Stepwise mutation of a nanobody against a GerAC-like protein

Our target was the spore germination GerAC-like C-terminal domain-containing protein from Bacillus taeanensis.

Here is the target sequence used: MVKMLKFAGVAAFKDDKLAGFLNEKETQGLNWVIGDVKRRVLTMNSMLKDDKLISIEVIRANTQIEPRLEGDNLSFIIHVEEEGALVDQQSVNHLKAKSKKIVDYLRKVEEKNEELIEEEIKLAMAKVQGDIQADILGFGQALQKKSPEKWNEVKEKWEELFPNIDYEVKVTAKIIKTNLKKGTYQSKD

And here is the starting nanobody, numbered sequentially along the chain, as is the target: QVQLVESGGGLVQAGGSLRLSCAASGYTSSIYAMGWFRQAPGKEREGVAAMTIKSGRTLYADSVKGRFTISRDKGKNTVYLQMDSLKPEDTATYYCAAARTKRIVAAFEHWGQGTQVTVSS

Backbone model:
Amino acid sequence: MVKMLKFAGVAAFKDDKLAGFLNEKETQGLNWVIGDVKRRVLTMNSMLKDDKLISIEVIRANTQIEPRLEGDNLSFIIHVEEEGALVDQQSVNHLKAKSKKIVDYLRKVEEKNEELIEEEIKLAMAKVQGDIQADILGFGQALQKKSPEKWNEVKEKWEELFPNIDYEVKVTAKIIKTNLKKGTYQSKD
Amino acid sequence: QVQLVESGGGLVQAGGSLRLSCAASGYTSSIYAMGWFRQAPGKEREGVAAMTIKSGRTLYADSVKGRFTISRDKGKNTVYLQMDSLKPEDTATYYCAAARTKRIVAAFEHWGQGTQVTVSS
């Protein structure tokens, strides 16, 4: 039987009403923001061999939504910390663990992974703020937790404000396993 | 635990109509919403229409509003997609899907095998 690694479809609700569909990339980005990333594999081009793909298996992901109050300005920072396993056997099979060349390669993979995660989050934010126009991400809940006073000021208008709320994405991605043929090793970090 | 079986696909000329059916079986008492998704070759799967089973609220993709109608049998776990004024762009494999969890974001976790709809010029 062929394994079916199918994308799951997602519909968003606003006040118990169906508000819109999310495509695969928008869903993946939403899962990053709400902290619900499990058994995810991210794929990118190898930076060592043309036309080859490498994959990162997500081991852990944590997300924090941080309200920022600077004077009258309200914005949010979406912090994502991801730890993954690199499954690229073709690109690194002949490199020794902790050599400078493999360390440099892994750092570049981590940076690219951060970019891909950020890109997915931005796609989800554009869909949620632009088309759905409903806080299905928990921004309001995070604000209420950090500043009940500010929440009380804006809660009656929150769904009107949310589509235009500024945000920033900060992603840290680390490769903690590489699945090399001579066994798995752990990063110091 | 939930099985979804689509039927009603086929070949139709542009401007024609088809009606898709999806029968749900197994542990169906917790199904909150059912819907239709489609995927053309080389494209991402996209939502077409969905409805909440208890309250009957509906959602349509912009590309099908006014041409497609989702409905259900009262008393059965069967949903339908009436597709009118079909266009070649509607050519795709159509999948029935079900969501169990009433959440702000409803993931459609149960899927049928798909039925092919082909619209010729």

Every structure and binding outcome I describe came from prediction, and none was measured.

The first step, A50E in the binder, produced far looser predicted binding than the starting sequence, which was our working design. A50, in CDR2, had rested against the target's F21, and with glutamate there the nanobody could no longer be placed reliably. A longer, charged side chain was probably hard to accommodate against that aromatic ring. We kept alanine.

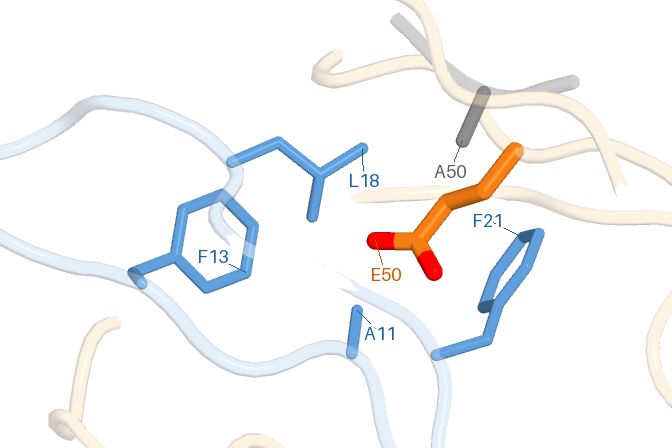
A50E is shown with the old side chain in gray, the new one in orange, and target residues A11, F13, L18 and F21 in blue. In every panel, a dashed line is a polar contact in that particular model; some don't hold up in repeat predictions, and the text doesn't count them.

Next came F108Y on the binder, and predicted affinity decreased relative to the working design. F108, in CDR3, had made a backbone hydrogen bond with the target's G9 and lain against G9, V10 and A11. The tyrosine version gave no trustworthy arrangement of the complex. Tyrosine adds only a hydroxyl, which suggested that this spot lacked either the room or a partner for a polar group. Phenylalanine stayed.

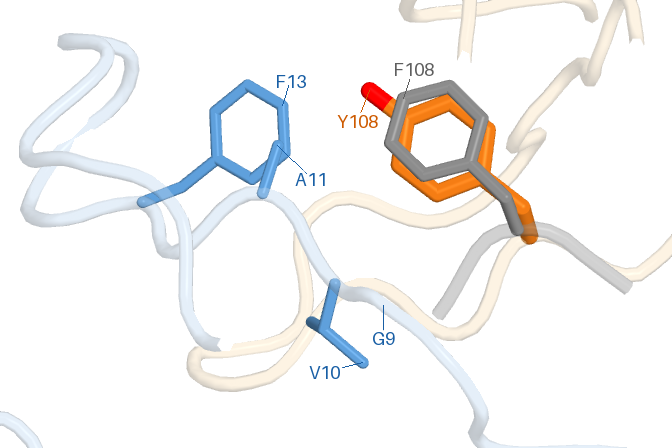
The binder's F108Y is shown beside target residues G9, V10, A11 and F13.

The binder mutation T58F left predicted affinity for the target about as it was. Threonine at this CDR2 position only grazed the target's L18, and phenylalanine did no more. A large hydrophobic group generally needs a surface to cover before it helps, and this one apparently found little. It was not carried forward.

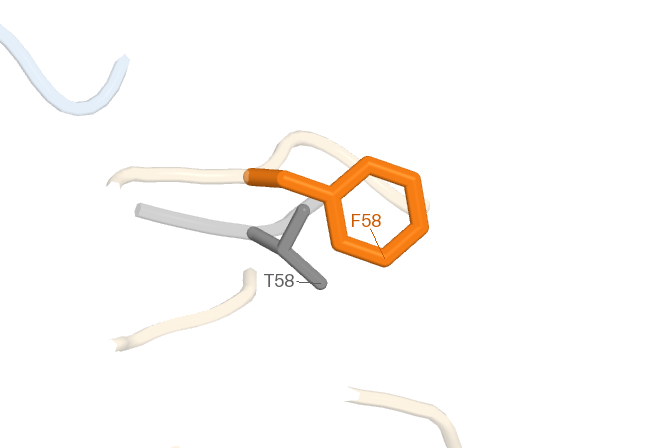
The binder's T58F is shown with no target residue near enough to draw.

T58I in the binder, compared with the working design, produced roughly equivalent predicted binding. Isoleucine kept threonine's branched shape without its hydroxyl, and it too only brushed the target's L18. Position 58 seemed to lie at the margin of the interface, and it remained threonine.

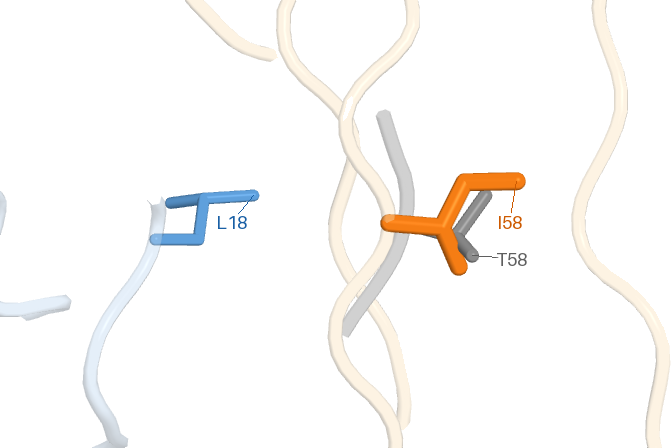
The binder's T58I is shown with target residue L18.

With R103V on the binder, modelled affinity about matched the working design. The CDR3 arginine had only a glancing contact with the target's F13, and valine made no consistent contact at all. In this design, then, there seemed to be little to lose. We kept arginine.

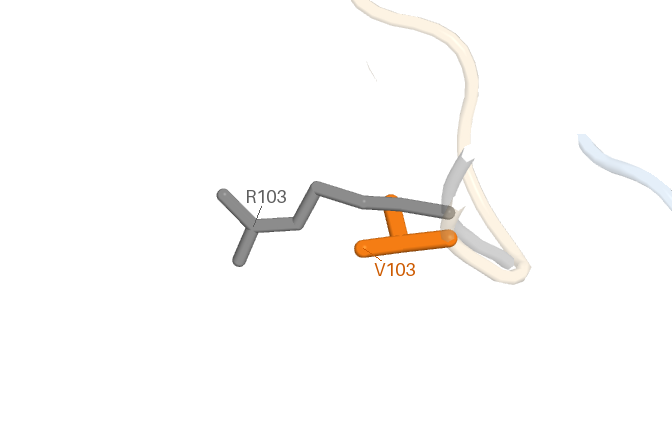
The binder's R103V appears alone, with no target residue close enough to include.

As for A107G in the binder's CDR3, it left expected affinity essentially unchanged. Alanine had skimmed the target's G9 and V10, and so did glycine. The methyl group was apparently contributing little, and the working design stayed as it was.

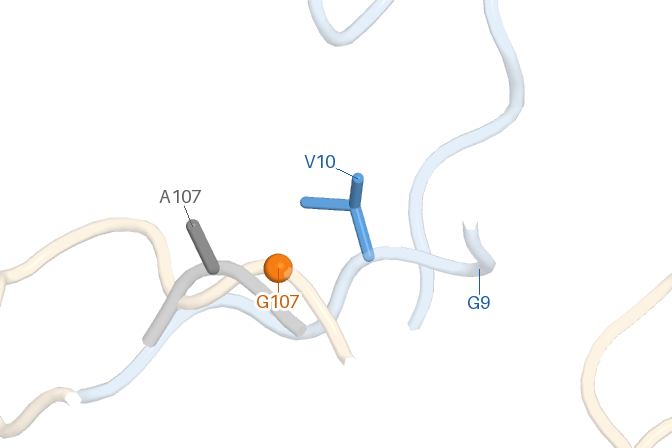
The binder's A107G is shown next to target residues G9 and V10.

I104P in the binder produced tighter predicted binding than the working design. Like isoleucine, proline at this CDR3 position made a backbone hydrogen bond with the target's F13 and leaned on its I136. Next door, the binder's V105 lost its contact with the target's L30, so the contacts did not explain the gain. One possibility is that proline, whose ring restricts the backbone, held the loop in a shape suited to pairing with the target's strand. I104P entered the working design.

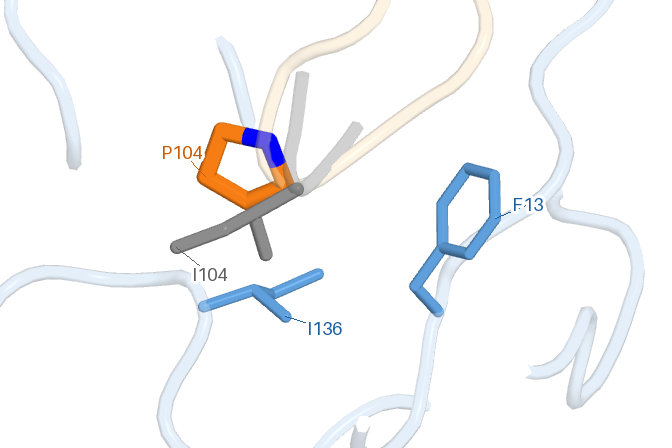
The binder's I104P is shown with target residues F13 and I136.

The next step put L59Y on the binder, and predicted affinity fell sharply relative to the new working design. L59, in CDR2, had nestled against L18, G20 and F21 on a target strand. With tyrosine, no dependable binding position emerged. Glycine lets a neighbor come very close to the backbone, and I would infer that leucine fitted this surface where a longer, rigid ring with a polar tip could not. Leucine was retained.

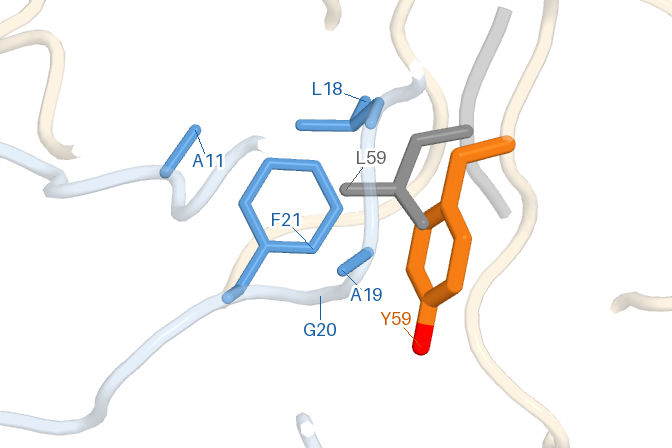
The binder's L59Y is shown among target residues A11, L18, A19, G20 and F21.

The binder mutation A50M greatly weakened predicted affinity for the target. Alanine's contact with the target's F21 gave way to a complex too uncertain to interpret. Methionine is uncharged and usually a good partner for aromatic rings, so charge alone could not account for both this result and the one with glutamate. What the two share is length, which pointed to a shortage of space. The mutation was dropped.

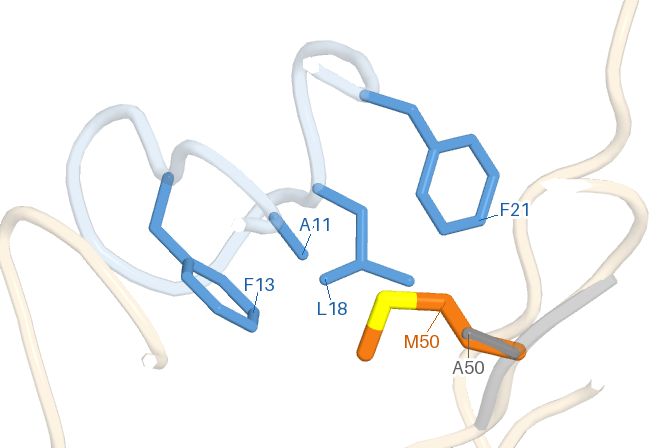
The binder's A50M is shown with target residues A11, F13, L18 and F21.

F108W in the binder, compared with the working design, produced far looser predicted binding. Phenylalanine had sat against the target's G9 while their backbones shared a hydrogen bond, whereas tryptophan left the nanobody without a convincing placement. Both larger aromatics had now fared worse, which suggested a close fit over the glycine with little tolerance for extra bulk or polarity. We kept F108.

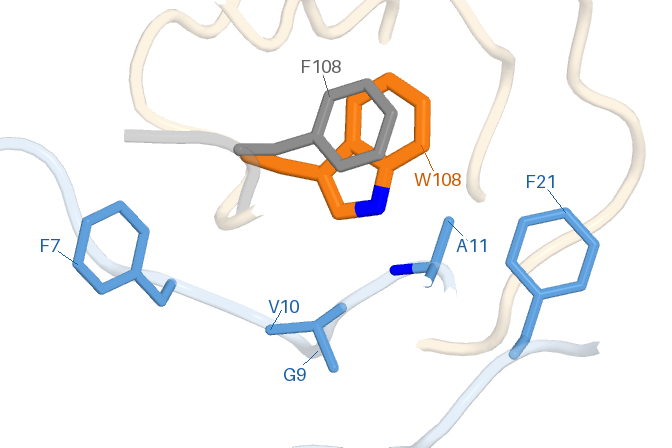
The binder's F108W is shown beside target residues F7, G9, V10, A11 and F21.

Then came A106L on the binder, and predicted affinity increased relative to the working design. Alanine at this CDR3 position had made a backbone hydrogen bond with the target's A11 and touched its F13. Leucine preserved both interactions and also reached the target's L18 and pressed against A11. The likely benefit was fuller burial of a hydrophobic patch without disturbing the backbone pairing. A106L was carried forward alongside I104P.

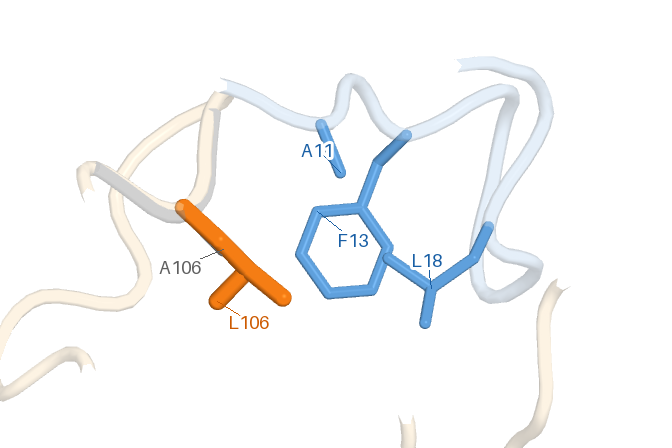
The binder's A106L is shown with target residues A11, F13 and L18.

Back in the binder's CDR2, A50V left predicted affinity about where it was. Valine met the target's F21 just as alanine had. That fitted the idea of limited space, in which a compact nonpolar side chain was tolerated while the longer glutamate and methionine were not. With no clear gain, the working design kept alanine.

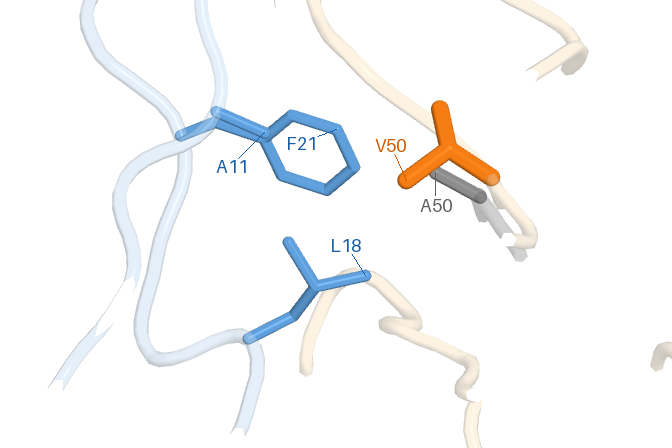
The binder's A50V is shown with target residues A11, L18 and F21.

Y32S in the binder produced tighter modelled binding than the working design. The CDR1 tyrosine had lain against the target's F13, while serine had no lasting contact with the target. The binder's framework residue W111 also lost its contact with the target's G9. Those losses do not explain an improvement. Perhaps the tyrosine had crowded the binder's L106, which also touched F13, but that is conjecture. Y32S joined the working design.

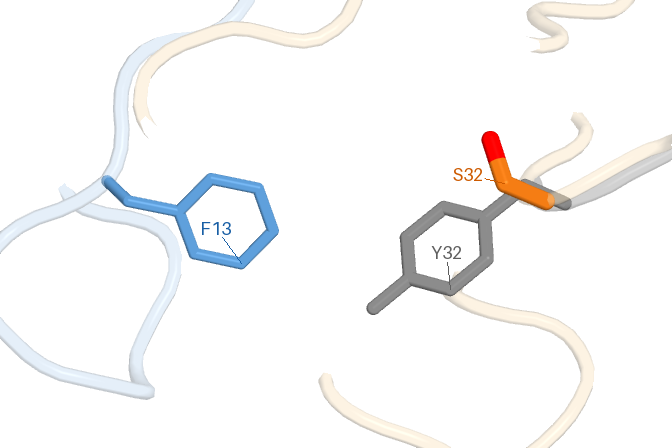
The binder's Y32S is shown with target residue F13.

A50V was then tried on this updated binder, and predicted affinity again roughly matched the working design. Valine maintained the contact with the target's F21. Elsewhere, the binder's L106 stopped pressing on the target's A11, and the binder's W111 lost both its packing against the target's F7 and a hydrogen bond to that residue's backbone. Those shifts had no evident net cost, and the mutation was not adopted at this step.

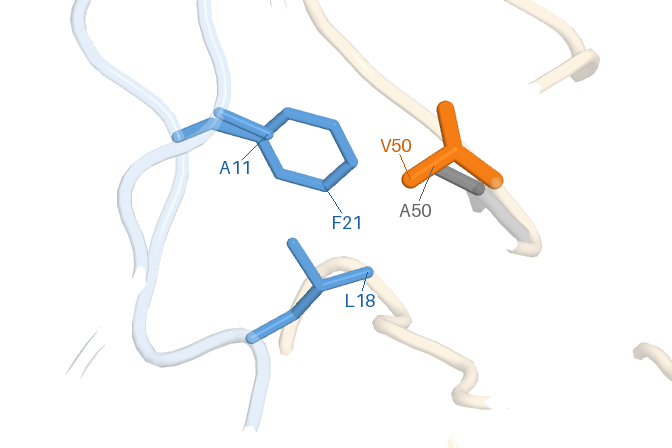
A50V in the updated binder is shown beside target residues A11, L18 and F21.

The pair A50V+A107F in the binder improved predicted affinity for the target. Position 50 still rested on the target's F21. At 107, alanine had only grazed the target's G9, but phenylalanine reached A8 and V10, along with L30 and I34 on a target helix. The binder's W111 regained the target's G9, while the binder's V105 lost its packing against target V10 and A12, and L106 its packing against target A11.

Because A50V alone had just made little difference in the same design, the gain most plausibly belonged to A107F, whose ring covered a hydrophobic patch between strand and helix that alanine was too short to reach. Both mutations were carried forward.

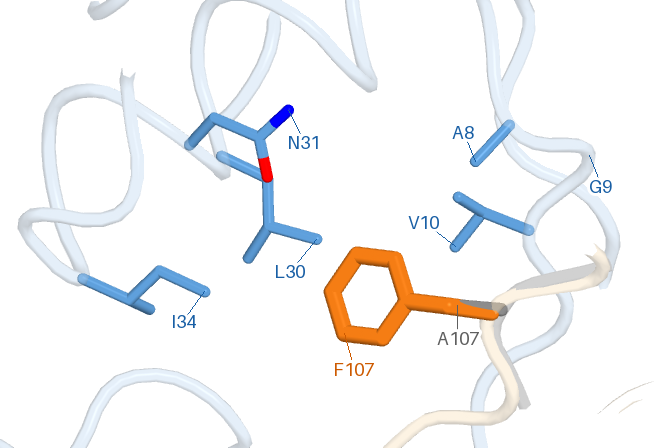
The binder's A107F is shown among target residues A8, G9, V10, L30, N31 and I34.

R57K+F107G in the binder, compared with the working design, produced looser predicted binding. R57, in CDR2, had formed a salt bridge with the target's D16 and a hydrogen bond to its backbone. Lysine kept the hydrogen bond and lay against D16, but the salt bridge was gone. Glycine at 107 gave up the target's A8, V10, L30 and I34 and merely brushed its F7 and G9. The binder's T101, V105 and L106 picked up contacts with the target's F7, V10 and A11, respectively, while W111 came away from target G9.

Losing the ring was a plausible cause, but so was losing the salt bridge, and this step could not separate them. Neither mutation was kept.

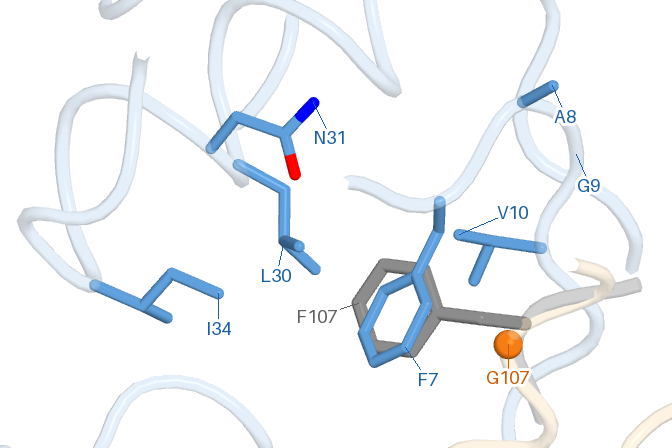
The binder's F107G is shown with target residues F7, A8, G9, V10, L30, N31 and I34.

With R103D on the binder, predicted affinity decreased relative to the working design. By now R103 lay against the target's F13 and D16 and gave a hydrogen bond to the backbone of D15. Aspartate held no stable contact. The binder's R57 also lost its salt bridge to target D16, although L106 regained its packing against target A11.

Recall that valine at 103 had made little difference earlier, when the arginine was hardly engaged. This time the cost may have come from removing contacts that had since formed, from placing a negative charge near an acidic loop, or from both. Arginine stayed.

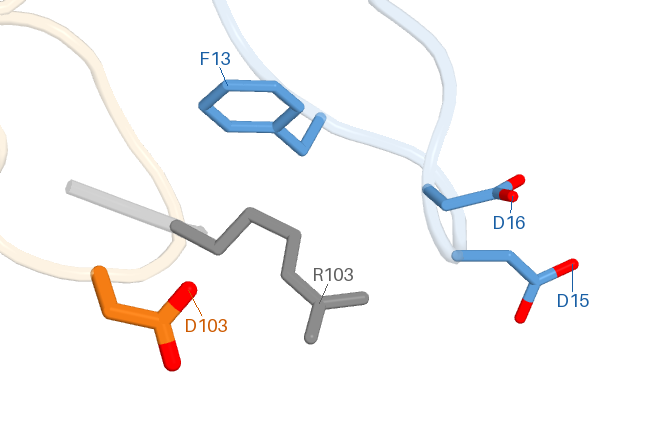
The binder's R103D is shown with target residues F13, D15 and D16.

The best design overall therefore carried Y32S+A50V+I104P+A106L+A107F. It was predicted to bind far better than the starting nanobody, and its interface was modelled with confidence.

Here is its sequence: QVQLVESGGGLVQAGGSLRLSCAASGYTSSISAMGWFRQAPGKEREGVAVMTIKSGRTLYADSVKGRFTISRDKGKNTVYLQMDSLKPEDTATYYCAAARTKRPVLFFEHWGQGTQVTVSS

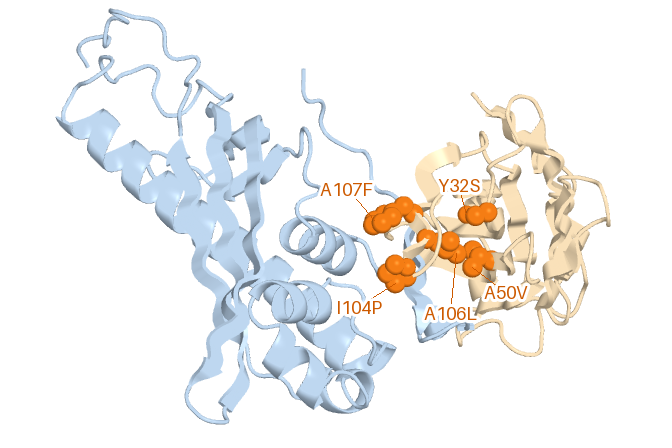
The whole final complex is shown with the target in pale blue, the binder in pale orange, and the side chains that differ from the start as orange spheres.

So what did this target want from a binder? The predictions favored a CDR3 running along a target strand, with binder positions 104, 106 and 108 making backbone hydrogen bonds to the target's F13, A11 and G9, respectively. On that segment they favored proline at 104, leucine at 106 to cover the target's F13 and L18, phenylalanine at 107 to reach its A8, V10, L30 and I34, and phenylalanine at 108 over its G9.

Around that core, the favored design had leucine at binder position 59 against the target's L18, G20 and F21, and a compact nonpolar residue at 50, where alanine and valine did about equally well. Its framework aromatics F37 and W111 also lay against the target, though neither was varied. Arginines at 57 and 103 faced the target's acidic D15 and D16 loop, serine was preferred to tyrosine at 32, and position 58 was indifferent to the changes tried.

The predictions argued against long side chains at binder position 50, tyrosine at 59, larger aromatics at 108 and a negative charge at 103. Added hydrophobic bulk was favored where it reached more of the target's nonpolar surface, and disfavored where the fit already appeared close.